# Fitting a minibinder to a YokE-like PH domain

How does a small helical protein hold on to a surface where greasy side chains, exposed backbone and charged groups lie side by side? Covering the nonpolar parts releases water, but any polar group buried along the way needs a new partner. That is the problem posed by this target, a YokE-like PH domain-containing protein from unclassified Chloroflexota.

Target sequence: MNPLSDAALTALGPVLDPAERVAMVAPAVGCTLVLTDRQLLLVRDGVGYRPRSGVQSWIVDRSVSMRLGPVRRTTGQLTIKGQGHTASVFLTQAHIPDVDALVAEVRSRIYRKD

Starting binder, 64 residues: SARDLRRLVRAFGPIDPELMRGFLRRRRARRRAARAAGVPPSPDELEEERIIEEGLAELDRMAQ

A model of the two together, with the target as the first chain:
Amino acid sequence: MNPLSDAALTALGPVLDPAERVAMVAPAVGCTLVLTDRQLLLVRDGVGYRPRSGVQSWIVDRSVSMRLGPVRRTTGQLTIKGQGHTASVFLTQAHIPDVDALVAEVRSRIYRKD
Amino acid sequence: SARDLRRLVRAFGPIDPELMRGFLRRRRARRRAARAAGVPPSPDELEEERIIEEGLAELDRMAQ
Repeated sequence: MNPLSDAALTALGPVLDPAERVAMVAPAVGCTLVLTDRQLLLVRDGVGYRPRSGVQSWIVDRSVSMRLGPVRRTTGQLTIKGQGHTASVFLTQAHIPDVDALVAEVRSRIYRKD
Repeated sequence: SARDLRRLVRAFGPIDPELMRGFLRRRRARRRAARAAGVPPSPDELEEERIIEEGLAELDRMAQ
């Protein structure tokens, strides 16, 4: 488990709605993916980045796509696109189970809305 | 801010209570150190202190 730092948690507060709940957390290289009941958040490790560089968010809907490439030897890559921005996230083998589950949940929500 | 802190506790408390307990304890320690150094709390910081104590108590009840 790769727990969120205090700086990362502090950065998340402003982006949450009052009743929003976290459903899944998936650690990655240098960052953590957080899926809530309405948005996907990418939180970078480290100290107080500006919201744009420290927390990226997407409302979970059909405008968001996620692509998980194959893990080769030591690392793989997840790409998240939509709503005017793109993020790339590097993954080790250890990260894959939690990230796979998160991606599947996002896709399930998108298909449910269809 | 106190609003942001309440949102965090509500959002993360159920899924990762140990993460939130650690976060709140560290925040409480910083507030206590500031008071001991003679820095008076703002109204927002007073509300944060209430949220911290309420959150820790709730997380402790969940651990029973």

The binder faces the target with its first two helices. Each mutant is built from the best design so far, called the baseline, and compared with it. All the structures and binding outcomes here come from computation, not from measurement.

## 1. p.Asp4Gly

Binder Asp4, in the first helix, rests against target Gly13 and Pro14. Removing its side chain is predicted to be harmless but brings no gain, so the baseline stays.

Gly4 only grazes those residues. Elsewhere, binder Arg27 gains a hydrogen bond to target Thr10, while binder Arg10 loses its bond to the target Pro18 backbone and binder Leu19 leaves target Leu4. The aspartate's contact appears dispensable.

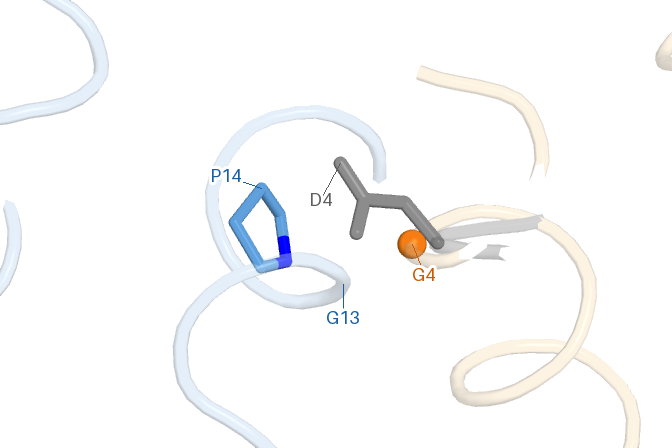
The p.Asp4Gly change beside target Gly13 and Pro14, with the old side chain gray, the new one orange and target residues blue. Dashes in these pictures mark polar contacts in a single prediction; the text counts only contacts that most of the models share.

## 2. p.Arg7Phe and p.Leu19Lys

Binder Arg7 lies along target Leu16, Asp17 and Pro18, hydrogen bonding to the Leu16 backbone. Binder Leu19, in the second helix, touches target Leu4 and Leu9. Together, these changes are predicted to be very harmful.

Phe7 keeps only the Pro18 contact, Lys19 meets target Pro3, Leu4 and Leu9, and binder Arg30 loses its salt bridge to target Asp6. The missing hydrogen bond and a charge placed among leucines are both plausible causes.

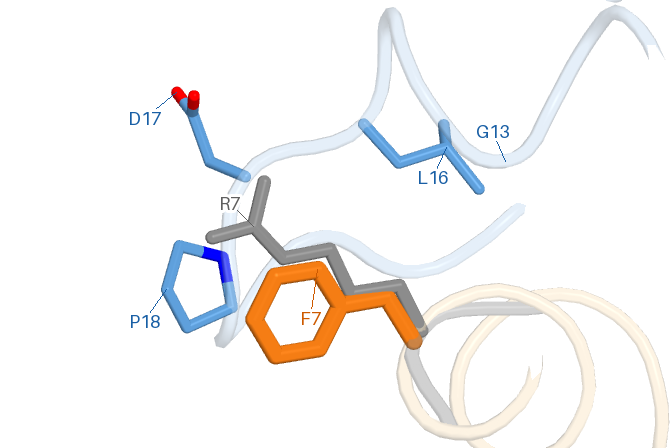
The p.Arg7Phe change with target Gly13, Leu16, Asp17 and Pro18.

## 3. p.Leu8Tyr and p.Arg10Glu

Binder Leu8 nestles against target Leu9, Leu12 and Gly13. Binder Arg10 hydrogen bonds to the target Pro18 backbone, makes a backbone hydrogen bond with target Arg21, and sits close to that residue's like charge. The prediction for this pair is severely harmful.

The mutant cannot be placed reliably on the target. Glutamate might seem a natural partner for Arg21, but it cannot donate a hydrogen bond as arginine does, and tyrosine may be too bulky for the leucine's space. Either could be responsible.

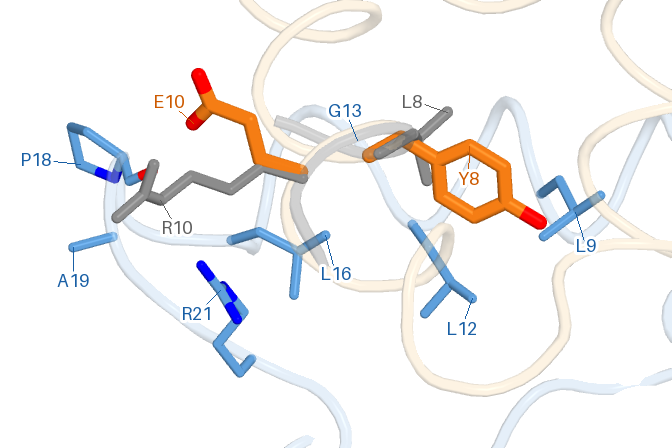
The p.Leu8Tyr and p.Arg10Glu changes laid onto the baseline's pose, near target Leu9, Leu12, Pro18 and Arg21.

## 4. p.Asp4Ala

Binder Asp4, next to target Gly13 and Pro14, now becomes alanine. This is predicted to be harmless, with no advantage worth carrying forward.

Ala4 keeps both contacts. With aspartate, alanine and glycine faring alike, this position seems to need neither charge nor bulk.

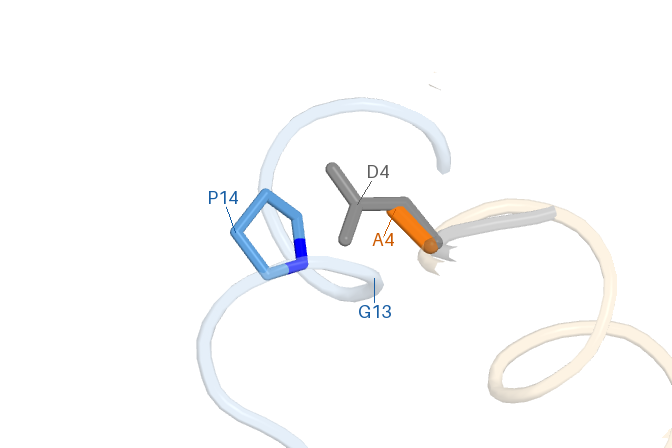
The p.Asp4Ala change beside target Gly13 and Pro14.

## 5. p.Arg7Glu

This change reverses the charge of binder Arg7, which follows the target loop from Leu16 to Pro18 and bonds to its backbone. It is predicted to be highly harmful, even with no other change.

No dependable binding arrangement emerges. Glutamate cannot donate a hydrogen bond to a backbone carbonyl, and it would bring negative charge near target Asp17. The loss of a donor, shared with the earlier phenylalanine, is a likely common thread.

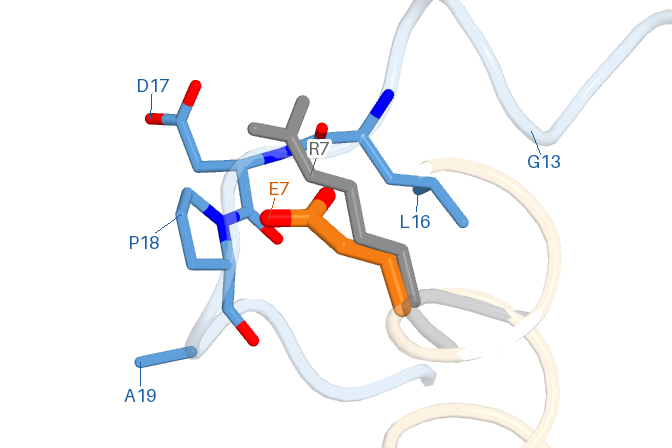
The p.Arg7Glu change laid onto the baseline's pose, near target Leu16, Asp17 and Pro18.

## 6. p.Arg27Lys

Binder Arg27, in the second helix, only brushes target Thr10. Lysine here is predicted to be neutral, and the baseline is unchanged.

Lys27 makes no lasting contact with the target, and binder Leu19 slips away from target Leu4. Neither contact seems to contribute much.

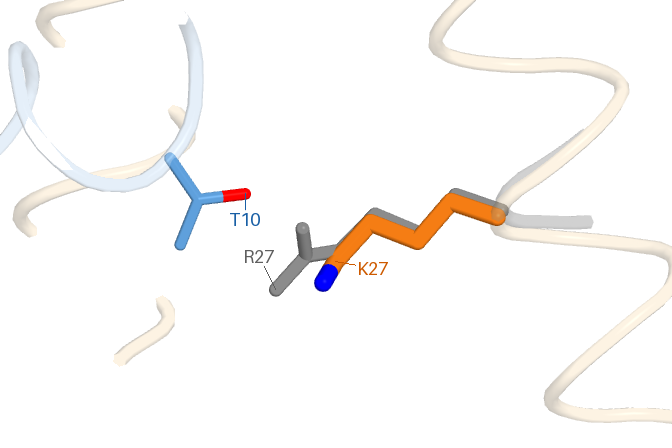
The p.Arg27Lys change near target Thr10.

## 7. p.Arg7Asp and p.Arg26Gln

Binder Arg7 holds the target Leu16 backbone, while binder Arg26 lies against target Asp6 and forms a salt bridge with it. Replacing both is predicted to do great harm.

The model finds no convincing placement. Aspartate probably shares glutamate's drawbacks at position 7, which could explain the result alone. Glutamine cannot form a salt bridge, but its own cost is unknown.

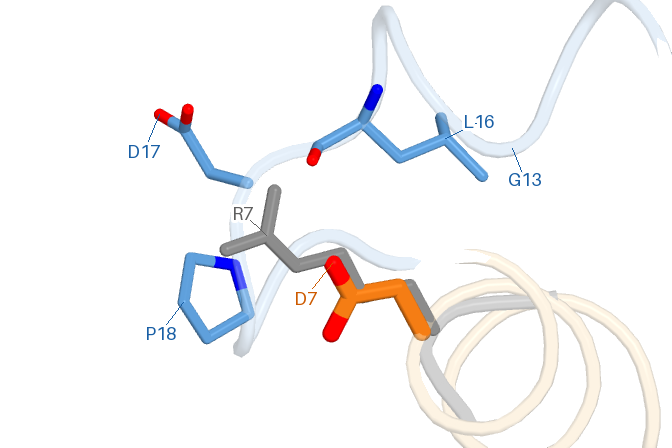
The p.Arg7Asp change laid onto the baseline's pose, near target Leu16, Asp17 and Pro18.

## 8. p.Phe23Lys

Binder Phe23 presses its ring against Asp6 and Leu9 in the target's helix. Lysine in its place is predicted to be very harmful.

The mutant's position on the target becomes uncertain. Although lysine could in principle pair with Asp6, a broad nonpolar face covering Leu9 is probably worth more than another charge.

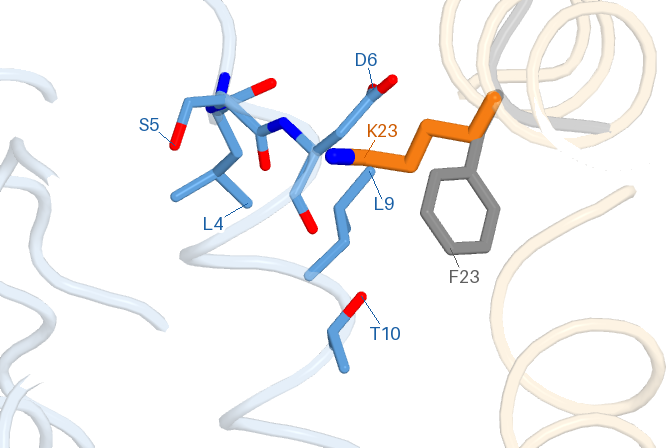
The p.Phe23Lys change laid onto the baseline's pose, near target Asp6, Leu9 and Thr10.

## 9. p.Met20Leu

Binder Met20 sits in the second helix without any persistent target contact. The swap to leucine is predicted to be harmful.

Leu20 also stays off the target, and binder Arg10 loses its hydrogen bond to the target Pro18 backbone. That bond disappeared without penalty in mutant 1, so the contacts do not explain this result.

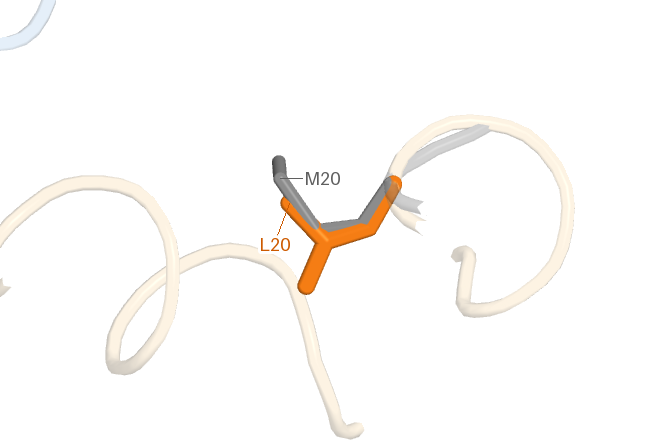
The p.Met20Leu change, with no target residue close enough to draw.

## 10. p.Ile15Tyr

Binder Ile15, at the end of the first helix, touches target Val22 and Ala23, where a loop runs into a strand. Tyrosine is predicted to be helpful, and this mutant becomes the baseline.

Tyr15 keeps those contacts, extends to target Met24 and Val25, and hydrogen bonds to the Val25 backbone. Binder Leu19 loses touch with target Leu4. The gain probably comes from a ring that covers more of the strand while carrying a hydroxyl to a backbone partner.

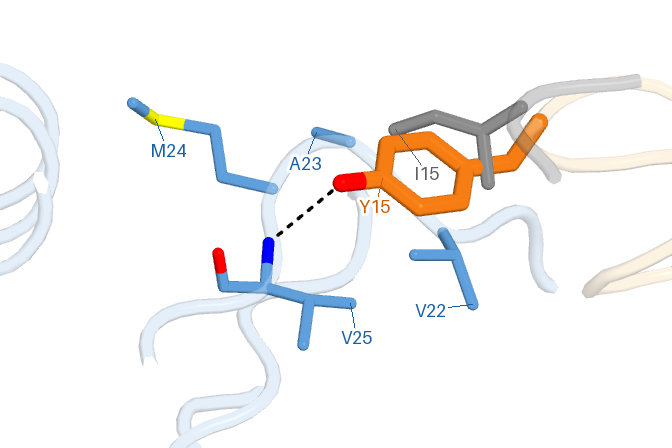
The p.Ile15Tyr change along target Val22, Ala23, Met24 and Val25.

## 11. p.Leu19Trp and p.Phe23Tyr

In the new baseline, binder Leu19 touches target Leu9, and binder Phe23 touches target Asp6 and Leu9. Enlarging both is predicted to be strongly harmful.

The old contacts survive, Trp19 reaches target Asn2, and Tyr23 hydrogen bonds to target Thr10. These additions do not account for the decline. Crowding between side chains one helical turn apart is possible, but neither change can be singled out.

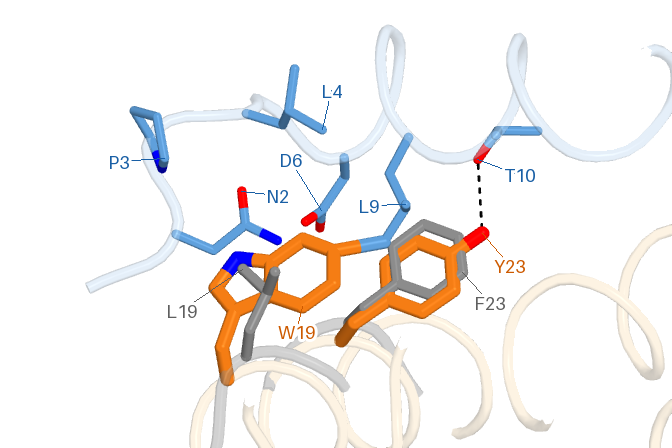
The p.Leu19Trp and p.Phe23Tyr changes near target Asn2, Asp6, Leu9 and Thr10.

## 12. p.Arg10Lys and p.Phe12Ile

Binder Arg10 now only skims target Pro18, Glu20 and Arg21. Binder Phe12 sits in a nonpolar cluster of target Leu4, Leu9, Leu12 and Val22. This combination is predicted to be harmful.

Lys10 makes a backbone hydrogen bond with target Arg21, while Ile12 loses Leu4 and hardly reaches the rest of the cluster. An underfilled hydrophobic patch is the likelier cause, though the changes are not tested separately.

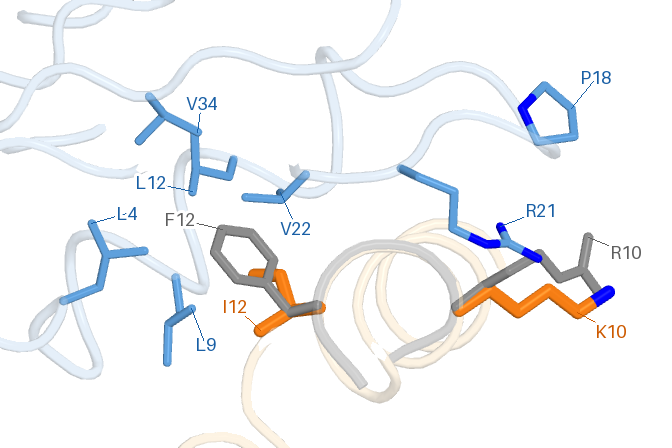
The p.Arg10Lys and p.Phe12Ile changes with target Leu4, Leu9, Leu12, Arg21 and Val22.

## 13. p.Asp4Gly and p.Gly13Ile

Binder Asp4 still leans on target Gly13 and Pro14, while the binder's own Gly13, in its first helix, has no stable target contact. The pair is predicted to be helpful, and both changes enter the baseline.

Gly4 makes only glancing contact and Ile13 stays clear of the target, so the interface offers no explanation. Since p.Asp4Gly was neutral on the earlier baseline, Ile13 may be steadying the binder's helix, but it is never tried alone.

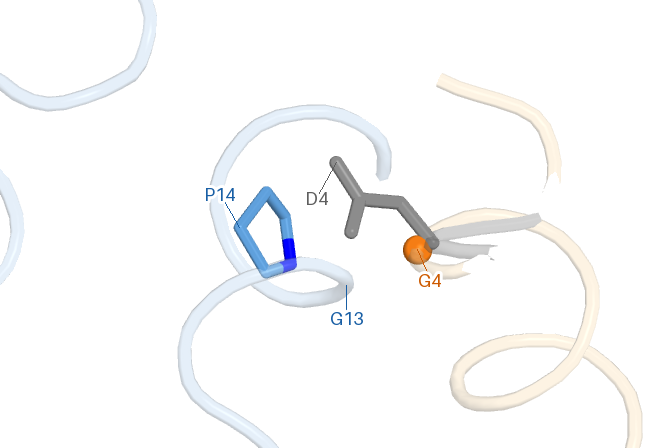
The p.Asp4Gly change beside target Gly13 and Pro14.

## 14. p.Tyr15Arg

Binder Tyr15 spans target Val22 through Val25 and bonds to the Val25 backbone. Arginine here is predicted to be harmful, so the tyrosine stays.

Arg15 touches only Val22, and the hydrogen bond is gone. Length alone seems insufficient: this mostly nonpolar strand appears to suit a flat ring with a polar tip better than a flexible, charged chain.

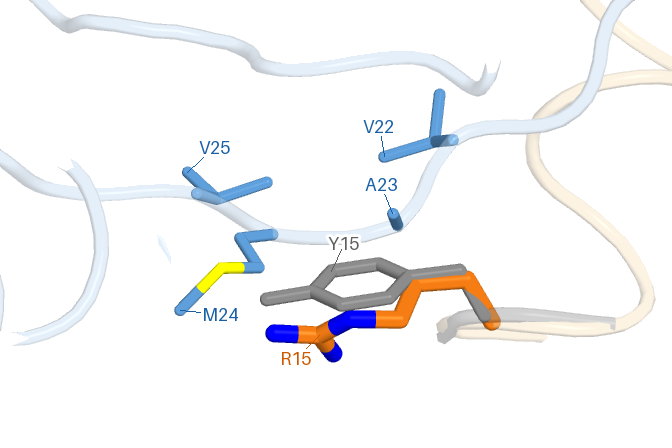
The p.Tyr15Arg change along target Val22, Ala23, Met24 and Val25.

## 15. p.Arg27Lys and p.Leu59Ile

In this baseline, binder Arg27 hydrogen bonds to target Thr10, and binder Leu59 lies in the third helix, off the interface. Changing both is predicted to be harmless, without improving on the baseline.

Neither new residue holds a target contact. The bond to Thr10 therefore looks optional, perhaps because water satisfies both partners about as well.

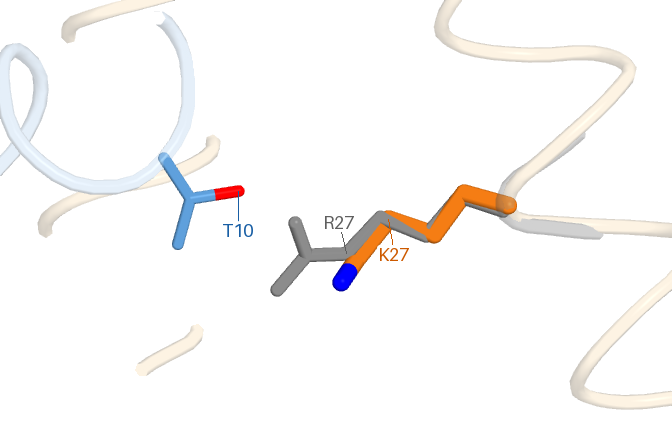
The p.Arg27Lys change near target Thr10.

## 16. p.Glu45Gln

Binder Glu45 belongs to the third helix and does not engage the target. Removing its charge is predicted to make no real difference, and the change is not kept.

Gln45 is likewise out of contact, which probably explains the tolerance.

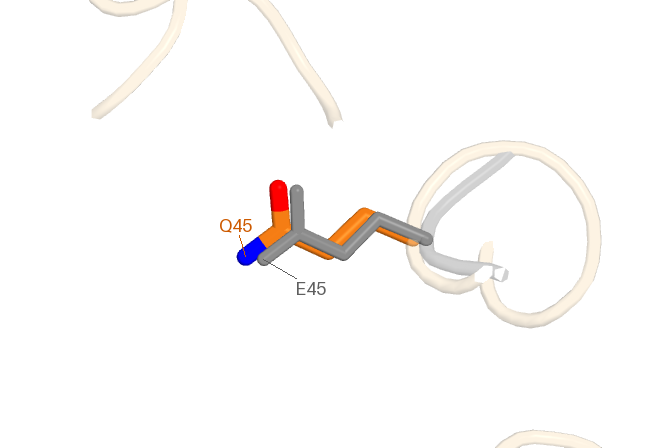
The p.Glu45Gln change, with no target residue near enough to show.

## 17. p.Arg25Glu and p.Glu45Gln

Neither binder Arg25, in the second helix, nor binder Glu45 has a regular partner on the target. The prediction for the pair is harmless, and the baseline holds.

Both replacements remain off the interface. Charge reversal is tolerated here, unlike at binder position 7, suggesting that a charge's location matters more than the binder's net charge.

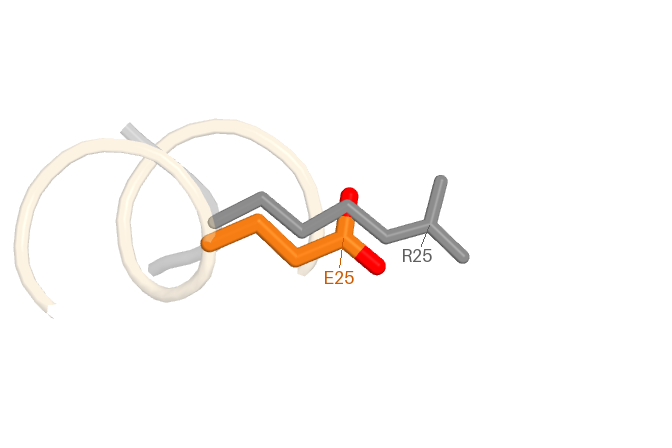
The p.Arg25Glu change, with no target residue within drawing range.

## 18. p.Phe23Leu and p.Arg26Lys

Binder Phe23 covers target Asp6 and Leu9, and binder Arg26 lies against Asp6 in a salt bridge. These chemically conservative changes are predicted to be very harmful together.

Leu23 scarcely reaches either target residue. Lys26 keeps the salt bridge but loses the close packing, and binder Leu19 loses a contact with target Asn2. Looser packing against the target's helix is the likely cause, and either change may contribute.

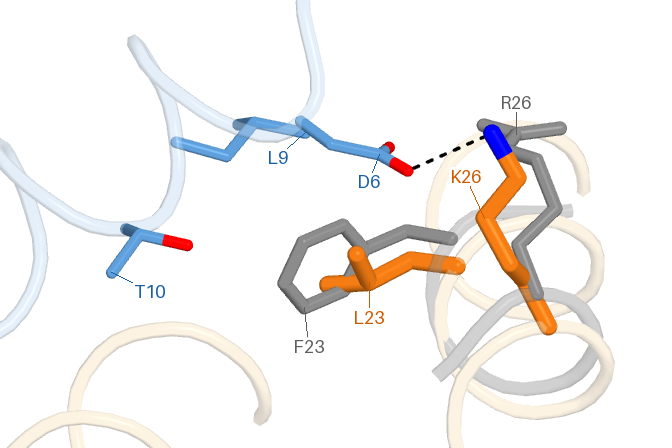
The p.Phe23Leu and p.Arg26Lys changes near target Asp6, Leu9 and Thr10.

## The resulting design

The best design is mutant 13, which carries p.Asp4Gly, p.Gly13Ile and p.Ile15Tyr. It is predicted to bind better than the starting design, and its interface is modelled with confidence.

Final sequence: SARGLRRLVRAFIPYDPELMRGFLRRRRARRRAARAAGVPPSPDELEEERIIEEGLAELDRMAQ

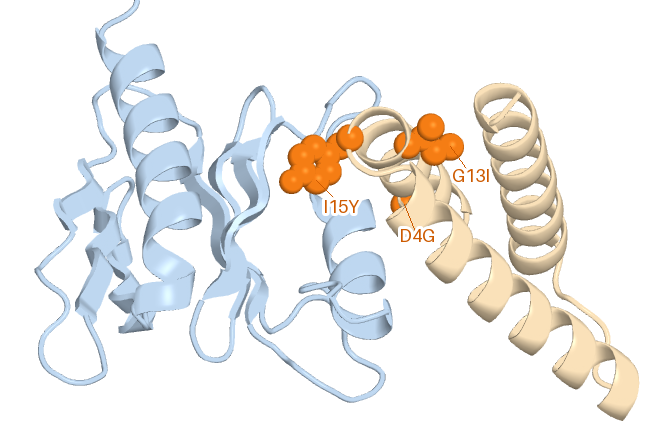
The final complex, with the target pale blue, the binder pale orange and side chains that differ from the start as orange spheres.

## What this target wants from a binder

The predictions favor a nonpolar center built around target Leu9, which binder Leu8, Phe12, Leu19 and Phe23 all touch. Phe12 also reaches target Leu4, Leu12 and Val22. Phenylalanine looks best at binder positions 12 and 23, and leucine at 8 and 19, although only position 23 is tested with a single change.

Around that center, they favor partners for the target's backbone: binder Arg7 at target Leu16, the binder Ala11 backbone at target Val22, and binder Tyr15 at target Val25, with its ring along the strand. Binder Arg26 adds packing and a salt bridge at target Asp6.

Binder positions 4, 25, 27, 45 and 59 tolerate the replacements tried. Off the interface, the predictions still favor keeping binder Met20 and the Gly4 and Ile13 pair. They argue against an acid at binder position 7, a positive charge at 15 or 23, and shrinking the central aromatic rings or enlarging positions 19 and 23 together.